The target was a nuclear transport factor 2 family protein from Burkholderia cenocepacia.

Target sequence: MDVGVMDKIEIHELCARSYLSVDHGDAWGFARKFTEDGVFIFQQKEYAGPEEICKFLEKYVVYERGYDDRHLITNHIVEPHLVGARSRFHVAKVNSSGDYTNIMVASAECLIRKNHDGWYFVRFKLI

Starting nanobody, numbered sequentially along its chain: EVQLVESGGGLVQAGGSLRLSCVASGIDISSSFMAWYRQPPGNERDWVATIRPERIIYADSVKGRFTVSRDNAKNTLYLQMNSLEPEDTATYYCWDARNDIWGQGTLVTVSS

A model of the two together, with the target as the first chain:
């Protein structure tokens, strides 16, 4: 499977827009970027399909709205995969309060399928 | 080590039926996250259906014609394909999405 320069740009945008949705409290904005059969894996729990992913994020985002969190994507590599593409990156969740900055770093691995209208997550694993 | 072996492919006339099997080892099919994909000649792999313990989801192109099931005793995933069309001609693969493991594939040819 070929993954061209435009595909890589689109996938970088997909991942960035996904975390901007989370930071803005837009749970559906994140969840709708998954295929119907897609799965989000977080803390060894699986959330299958956009509806279940959205329900999880609605609860997660509500608990996080008291924090001014920002998710920063770095070291983002996109490569071919048999379902379409594989995206791997580091995510830093940054929150600053007074003299303190809290940073939590996770690794993400995504498998992404191309449909007629764009790229969608089939599997999004956050470690 | 996870291994997947597909079988049941062959030549069939349009309107006919075939049942594909995917025999699994190294995972428990009853709790697995599995999918069927197909690769038409000279094309990319296309999603067909996904099965999880509580849920089965089909691509629009196969809804109502294809059925996924499992036999936990034989640790086997099935794809029942009815009302086959020439456009269904492809190599069919099962995929273990959790471990990112593919079978070798089985060829289905649908003649007009």
């Amino acid at each position: 499977m070929d993954v061209g320069v435009m595909d890589k740009i689109e996938i970088h945008e997909l991942c960035a827009r996904s975390y901007l949705s989370v930071d803005h409290g837009d749970a559906w904005g994140f969840a709708r970027k998954f295929t119907e059969d897609g799965v989000f894996i977080f803390q060894q729990k699986e959330y299958a399909g956009p509806e279940e992913i959205c329900k999880f994020l609605e609860k997660y985002v509500v608990y996080e709205r008291g924090y001014d969190d920002r998710h920063l994507i770095t070291n983002h590599i996109v490569e071919p995969h048999l379902v379409g593409a594989r995206s791997r990156f580091h995510v830093a969740k940054v929150n600053s309060s007074g003299d303190y900055t809290n940073i939590m770093v996770a690794s993400a691995e995504c498998l992404i399928r191309k449909n007629h209208d764009g790229w969608y997550f089939v599997r999004f694993k956050l470690i | 080590e996870v291994q997947l072996v597909e079988s049941g492919g062959g030549l069939v006339q349009a309107g006919g039926s075939l049942r594909l099997s995917c025999v699994a080892s190294g995972i428990d099919i009853s709790s697995s996250f599995m999918a069927w994909y197909r690769q038409p000649p000279g094309n990319e792999r296309d999603w067909v259906a996904t099965i999880r313990p509580e849920r089965i989801i089909y691509a629009d192109s196969v809804k109502g014609r294809f059925t996924v099931s499992r036999d936990n005793a034989k640790n086997t995933l099935y794809l029942q394909m009815n009302s086959l069309e020439p456009e269904d001609t492809a190599t069919y693969y099962c995929w273990d999405a959790r471990n990112d493991i593919w079978g070798q594939g089985t060829l289905v040819t649908v003649s007009s």

All structures and changes in binding described here were computed, and none was checked by experiment.

## Step 1: F33H and T50I

With F33H in CDR1 and T50I in CDR2, the design came out far behind the starting reference in the prediction. Phe33 had rested against target Val39, and Thr50 had hydrogen-bonded to target Asp37. The variant could not be placed reliably. Isoleucine has no hydroxyl to offer a carboxylate, but this step could not separate the two substitutions.

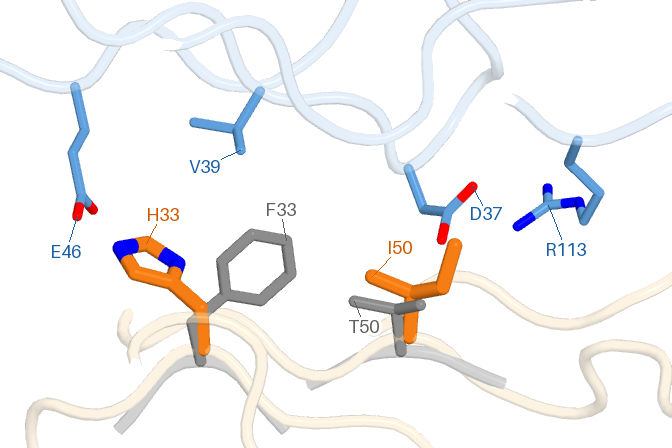
F33H and T50I overlaid on the earlier pose near target Asp37 and Val39, with old side chains gray, new ones orange and target residues blue. The close-ups each come from a single predicted structure, whose polar contacts are dashed; the text counts only contacts that most of the models share.

## Step 2: R55S and I57T

Combining R55S and I57T in CDR2 weakened the modelled interaction. Arg55 had hydrogen-bonded to the backbone of target Ala48, whereas the short serine made no lasting contact. Thr57 still touched target Glu36 but lost isoleucine's contact with Asp37. Either loss may have outweighed the gains elsewhere, which included a hydrogen bond from binder Glu44 to target Met1.

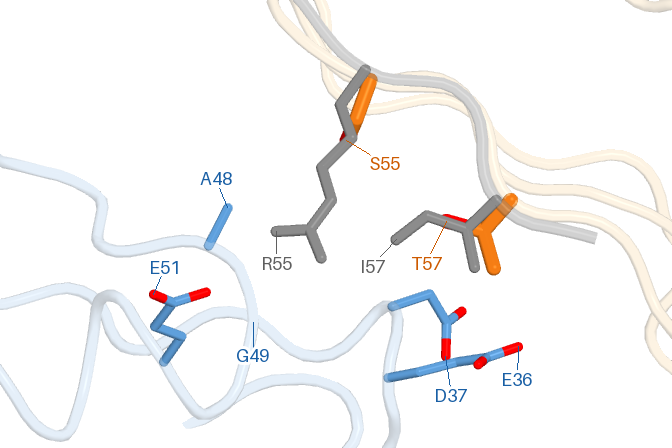
R55S and I57T with target Glu36, Asp37 and Ala48.

## Step 3: R52T and R98P

The variant carrying R52T in CDR2 and R98P in CDR3 underperformed in silico. Thr52 only grazed target Ala48, which arginine had lain against. Pro98 kept the backbone hydrogen bond to target Arg123 and still touched Glu46, but could not form arginine's salt bridge with it. Neither substitution could be blamed individually.

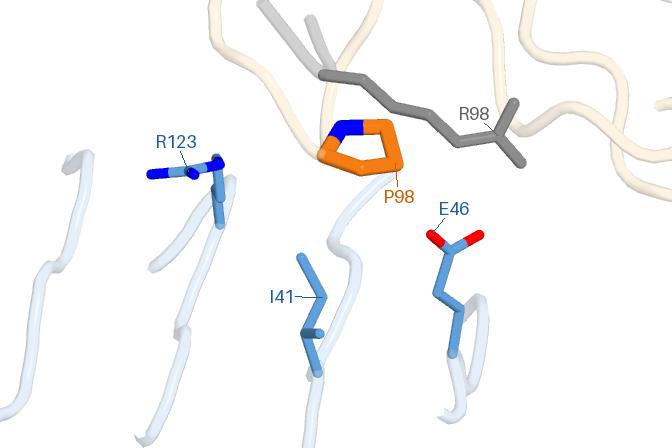
R98P with target Ile41, Glu46 and Arg123.

## Step 4: A97I

A97I, in CDR3, came out behind in the prediction. Isoleucine retained alanine's backbone hydrogen bond to target Arg123 and added contact with Val39. Despite other gains, binder Ile57 drew away from target Asp37, and binder Asp100 no longer nestled against target His81. The extra bulk may have shifted how the nanobody sat.

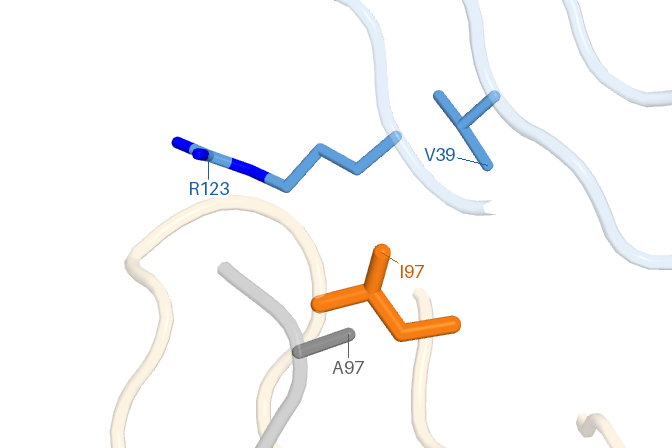
A97I with target Val39 and Arg123.

## Step 5: S30E and R52Y

The modelled interaction got stronger with S30E in CDR1 and R52Y in CDR2, and this design became the reference. Position 30 stayed clear of the target before and after. Tyr52 kept arginine's contact with target Ala48 and also covered Asp37. A broad ring spanning those loop and strand residues was a plausible explanation, although the substitutions were not tested apart.

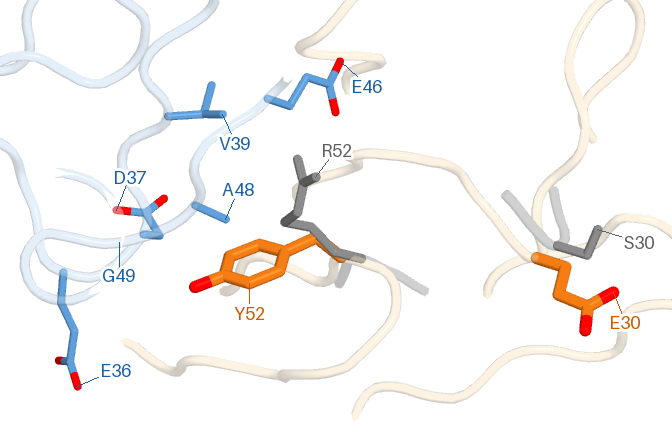
S30E and R52Y with target Asp37, Val39 and Ala48.

## Step 6: D100N

D100N, in CDR3, underperformed the new reference in silico by a wide margin. Asp100 had hydrogen-bonded to target His81 and formed a salt bridge with Arg86; with asparagine, no dependable binding geometry emerged. Since the two side chains are nearly the same shape, the carboxylate itself probably mattered.

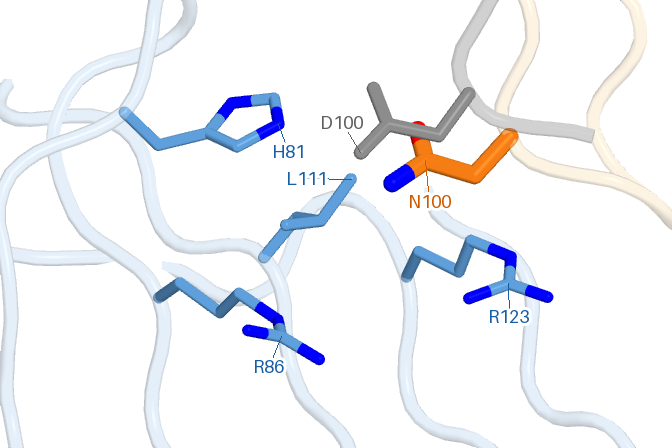
D100N with target His81 and Arg86.

## Step 7: R98K

R98K made the modelled interaction much weaker. Arg98 had lain against target Glu46 and paired with its charge, but lysine kept only the backbone hydrogen bond to target Arg123. Preserving the positive charge thus did not preserve the salt bridge. That loss alone did not establish why the drop was so large.

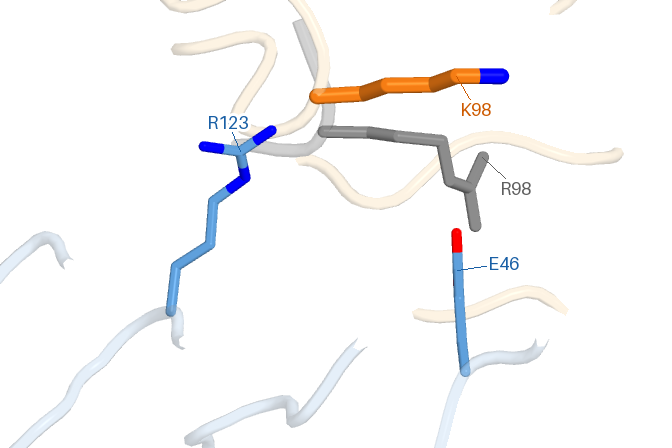
R98K with target Glu46 and Arg123.

## Step 8: Y52F and I57L

Y52F and I57L together finished about level in the prediction, and the reference was kept. Phe52 touched target Asp37 and Ala48, as tyrosine had, and added Val39. Leu57 met target Glu36 and Asp37 just as isoleucine did. The tyrosine hydroxyl looked dispensable here, unless the substitutions had offsetting effects.

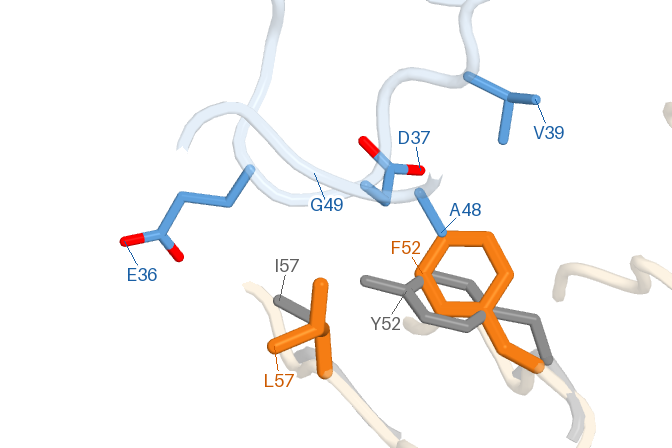
Y52F and I57L with target Glu36, Asp37, Val39 and Ala48.

## Step 9: T50L

T50L came out far behind in the prediction. Threonine's hydrogen bond to target Asp37 was no longer possible, and the complex could not be modelled with confidence. Leucine would put a larger, nonpolar group beside a carboxylate, a likely mismatch shared with the isoleucine of step 1.

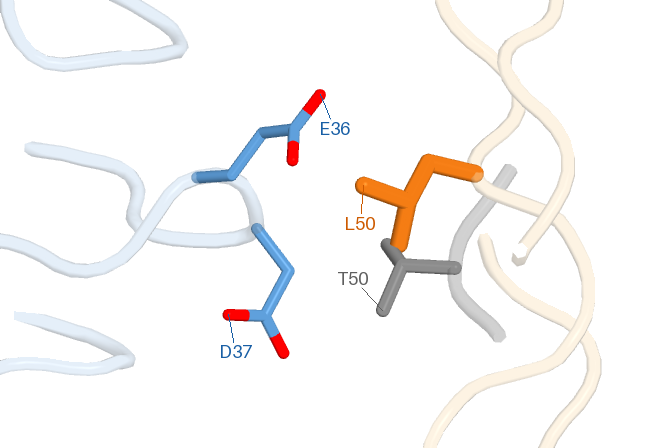
T50L with target Glu36 and Asp37.

## Step 10: I57V

I57V outperformed the reference in silico and replaced it. Valine, one carbon smaller but still branched and nonpolar, sat against the same target residues, Glu36 and Asp37. The contacts did not explain the gain.

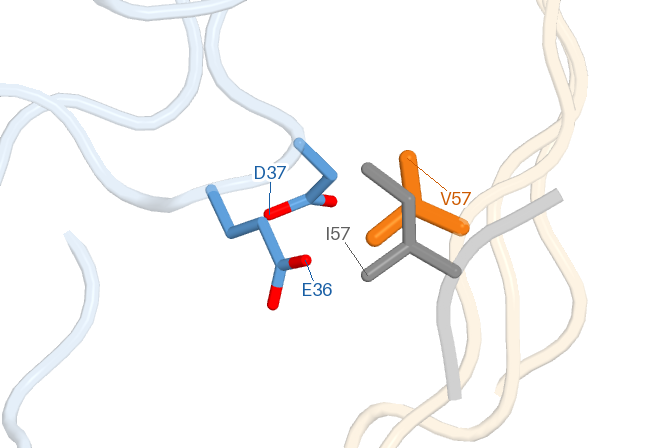
I57V with target Glu36 and Asp37.

## Step 11: F33V

The modelled interaction weakened sharply with F33V. The phenylalanine ring had leaned on target Val39, while the valine variant found no convincing position on the target. Valine is also hydrophobic, so the ring's reach or flat shape probably counted for more than its nonpolar character.

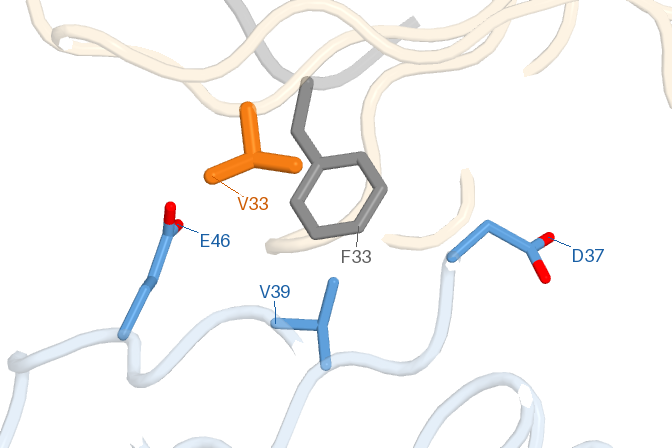
F33V with target Asp37, Val39 and Glu46.

## Step 12: Y52T

Y52T left the design behind in the prediction. In this reference, Tyr52 touched target Asp37 and Ala48 and hydrogen-bonded to the backbone of Asp37 and Gly38. Threonine made no persistent contact, and binder Trp95 lost touch with target Val122, although binder Arg55 gained a hydrogen bond to target Glu36. Threonine was probably too short, consistent with step 3.

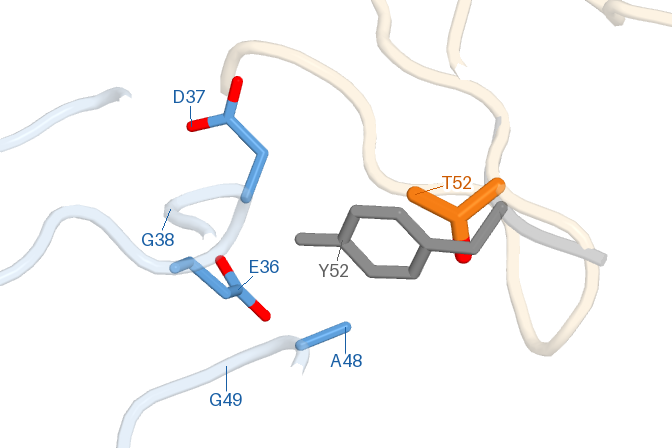
Y52T with target Asp37, Gly38 and Ala48.

## Step 13: F33H

On its own, F33H strengthened the modelled interaction and gave the next reference. Histidine, another flat ring, kept the contact with target Val39. Binder Tyr52 now reached that valine too, and binder Arg55 hydrogen-bonded to the backbone of target Glu36, while binder Ala97 and Arg98 lost their backbone bonds to target Arg123. The smaller ring may have let CDR2 settle closer. This result also pointed to T50I as the trouble in step 1, though the background had changed.

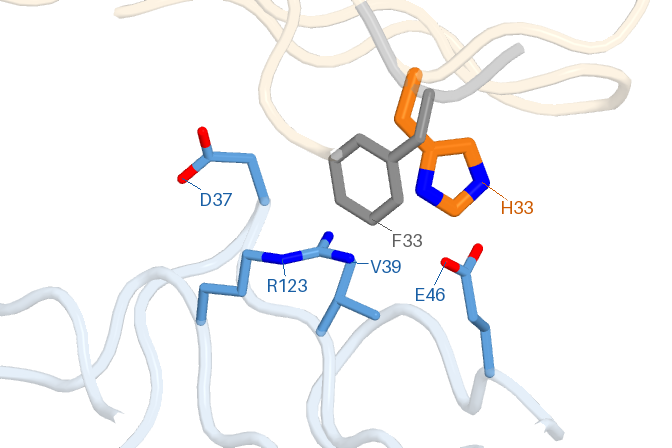
F33H with target Asp37, Val39 and Arg123.

## Step 14: D100L

D100L underperformed heavily in silico and yielded no trustworthy complex. In this reference Asp100 was hydrogen-bonded to target His81, without the earlier salt bridge to Arg86. Leucine's side chain cannot make such a bond, which again suggested a need for the carboxylate.

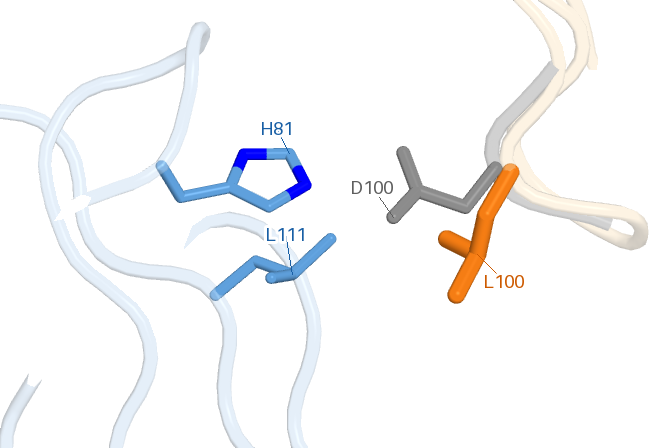
D100L overlaid on the earlier pose, with target His81 and Leu111.

## Step 15: R98G

R98G left the modelled interaction essentially unchanged, and arginine was retained. Arg98 had formed a salt bridge with target Glu46 but also lay against the like-charged target Arg123. Glycine merely brushed Arg123, so attraction and repulsion may have been removed together. The salt bridge appeared inessential in this background.

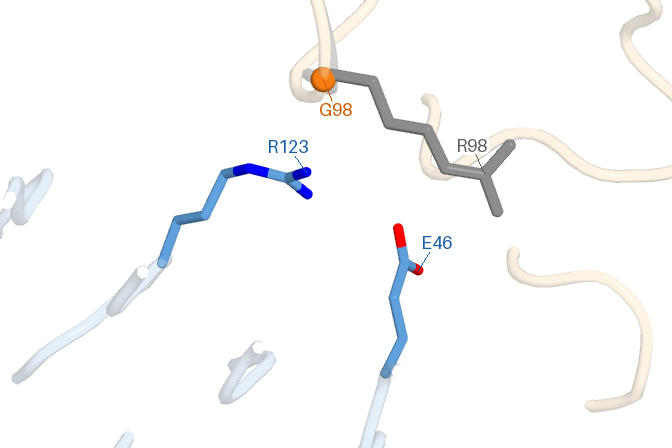
R98G with target Glu46 and Arg123.

## Step 16: R98H

With R98H, the design came out behind in the prediction. Histidine hydrogen-bonded to target Glu46, replacing the salt bridge, and no longer rested against Glu46 or Arg123. Because glycine had given up more at no apparent cost, the lost contacts did not account for this result.

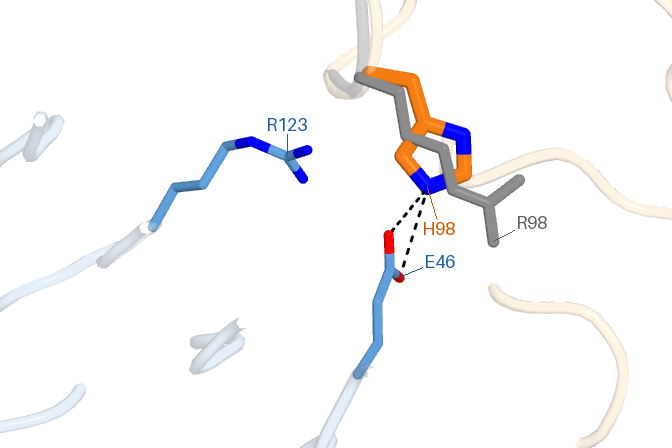
R98H with target Glu46 and Arg123.

## Step 17: R98K and D100P

Pairing R98K with D100P made the modelled interaction far weaker. No reliable arrangement remained to show the former contacts of Arg98 with target Glu46 or of Asp100 with target His81. Proline removes the carboxylate and constrains the loop, but lysine had already fared badly alone, so either could have been responsible.

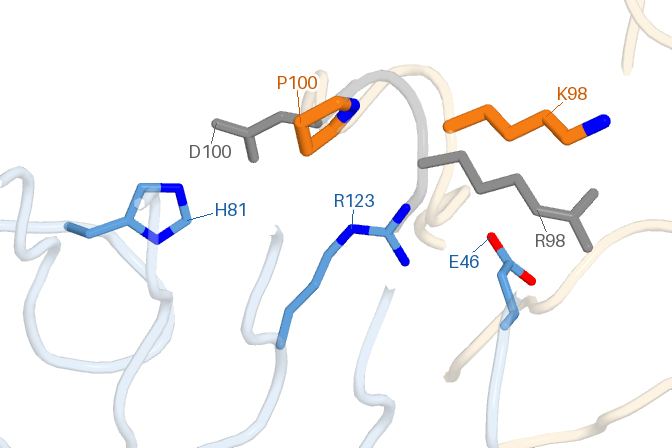
R98K and D100P overlaid on the earlier pose, with target Glu46, His81 and Arg123.

## Step 18: D100T

D100T fell far behind in the prediction, and its placement on the target was uncertain. Threonine can form hydrogen bonds, yet it did not stand in for aspartate beside target His81. As with asparagine, polarity without the carboxylate seemed insufficient.

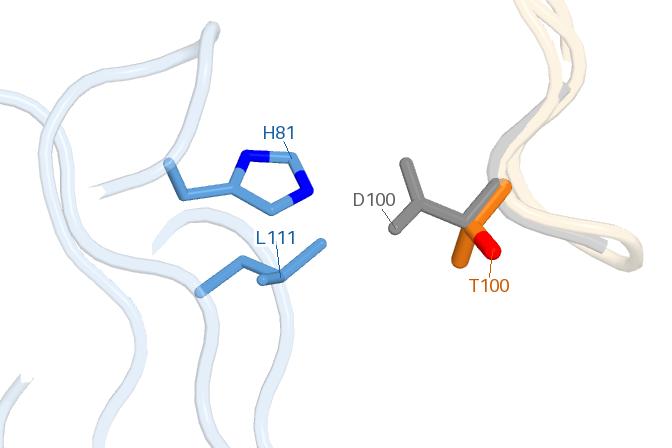
D100T overlaid on the earlier pose, with target His81 and Leu111.

## Step 19: T50N

T50N greatly underperformed in silico, giving no credible docked structure. Asparagine could in principle have donated a hydrogen bond to target Asp37, as threonine did. Together with the isoleucine and leucine variants, this suggested that the site needed threonine's compact shape and precisely placed hydroxyl.

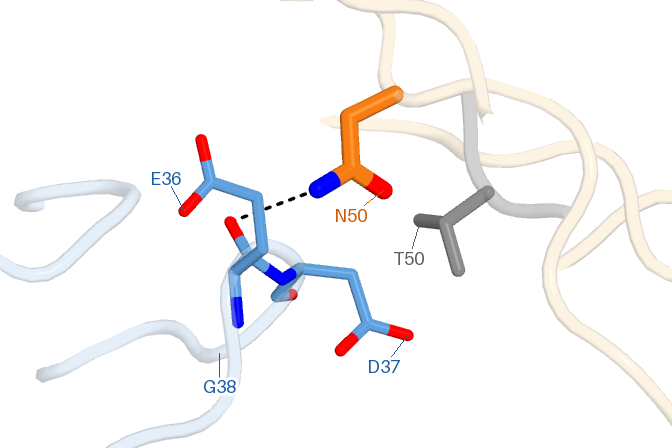
T50N with target Glu36, Asp37 and Gly38.

## The final design

The best design was the reference from step 13, carrying S30E, F33H, R52Y and I57V. It came out far ahead of the start in the prediction, with a confidently modelled interface.

Final sequence: EVQLVESGGGLVQAGGSLRLSCVASGIDIESSHMAWYRQPPGNERDWVATIYPERIVYADSVKGRFTVSRDNAKNTLYLQMNSLEPEDTATYYCWDARNDIWGQGTLVTVSS

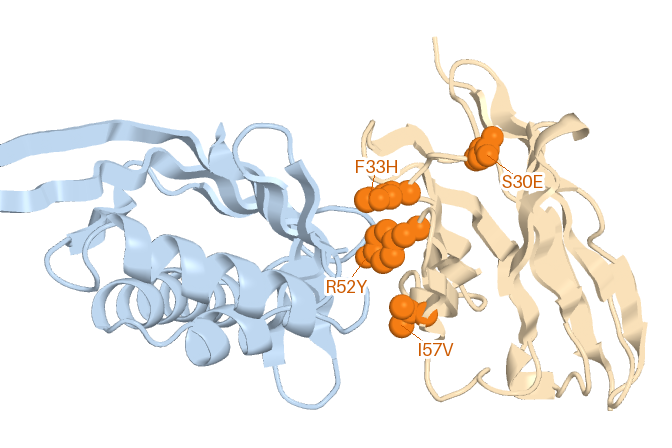
The final complex, with the target pale blue, the binder pale orange and the side chains that differ from the start as orange spheres.

## What this target wants

The predictions favored Thr50 facing target Asp37 and Asp100 facing target His81. Every variant that replaced either, even with another polar residue, had far weaker predicted binding.

Around target Val39 and Ala48, they favored rings: histidine over phenylalanine at binder position 33, and tyrosine, or possibly phenylalanine, at 52. Short branched residues fared poorly at both. Valine was preferred at 57, beside target Glu36 and Asp37, and alanine over isoleucine at 97. Position 98 accepted arginine or glycine, while lysine and histidine were disfavored. Arg55, bonded to the target backbone, was only replaced as part of a pair, and Glu30 had no demonstrated role.

The rest of the modelled interface was never varied. Binder Tyr37 and Trp47 engaged target Arg113, with Trp47 also bonding to Asp37, and binder Glu44 met target Met1. Binder Arg45, Trp95 and Trp102 together covered the hydrophobic target residues Leu82, Val83, Leu111 and Val122. The predictions favored designs that kept these contacts while refining the fit of CDR1 and CDR2.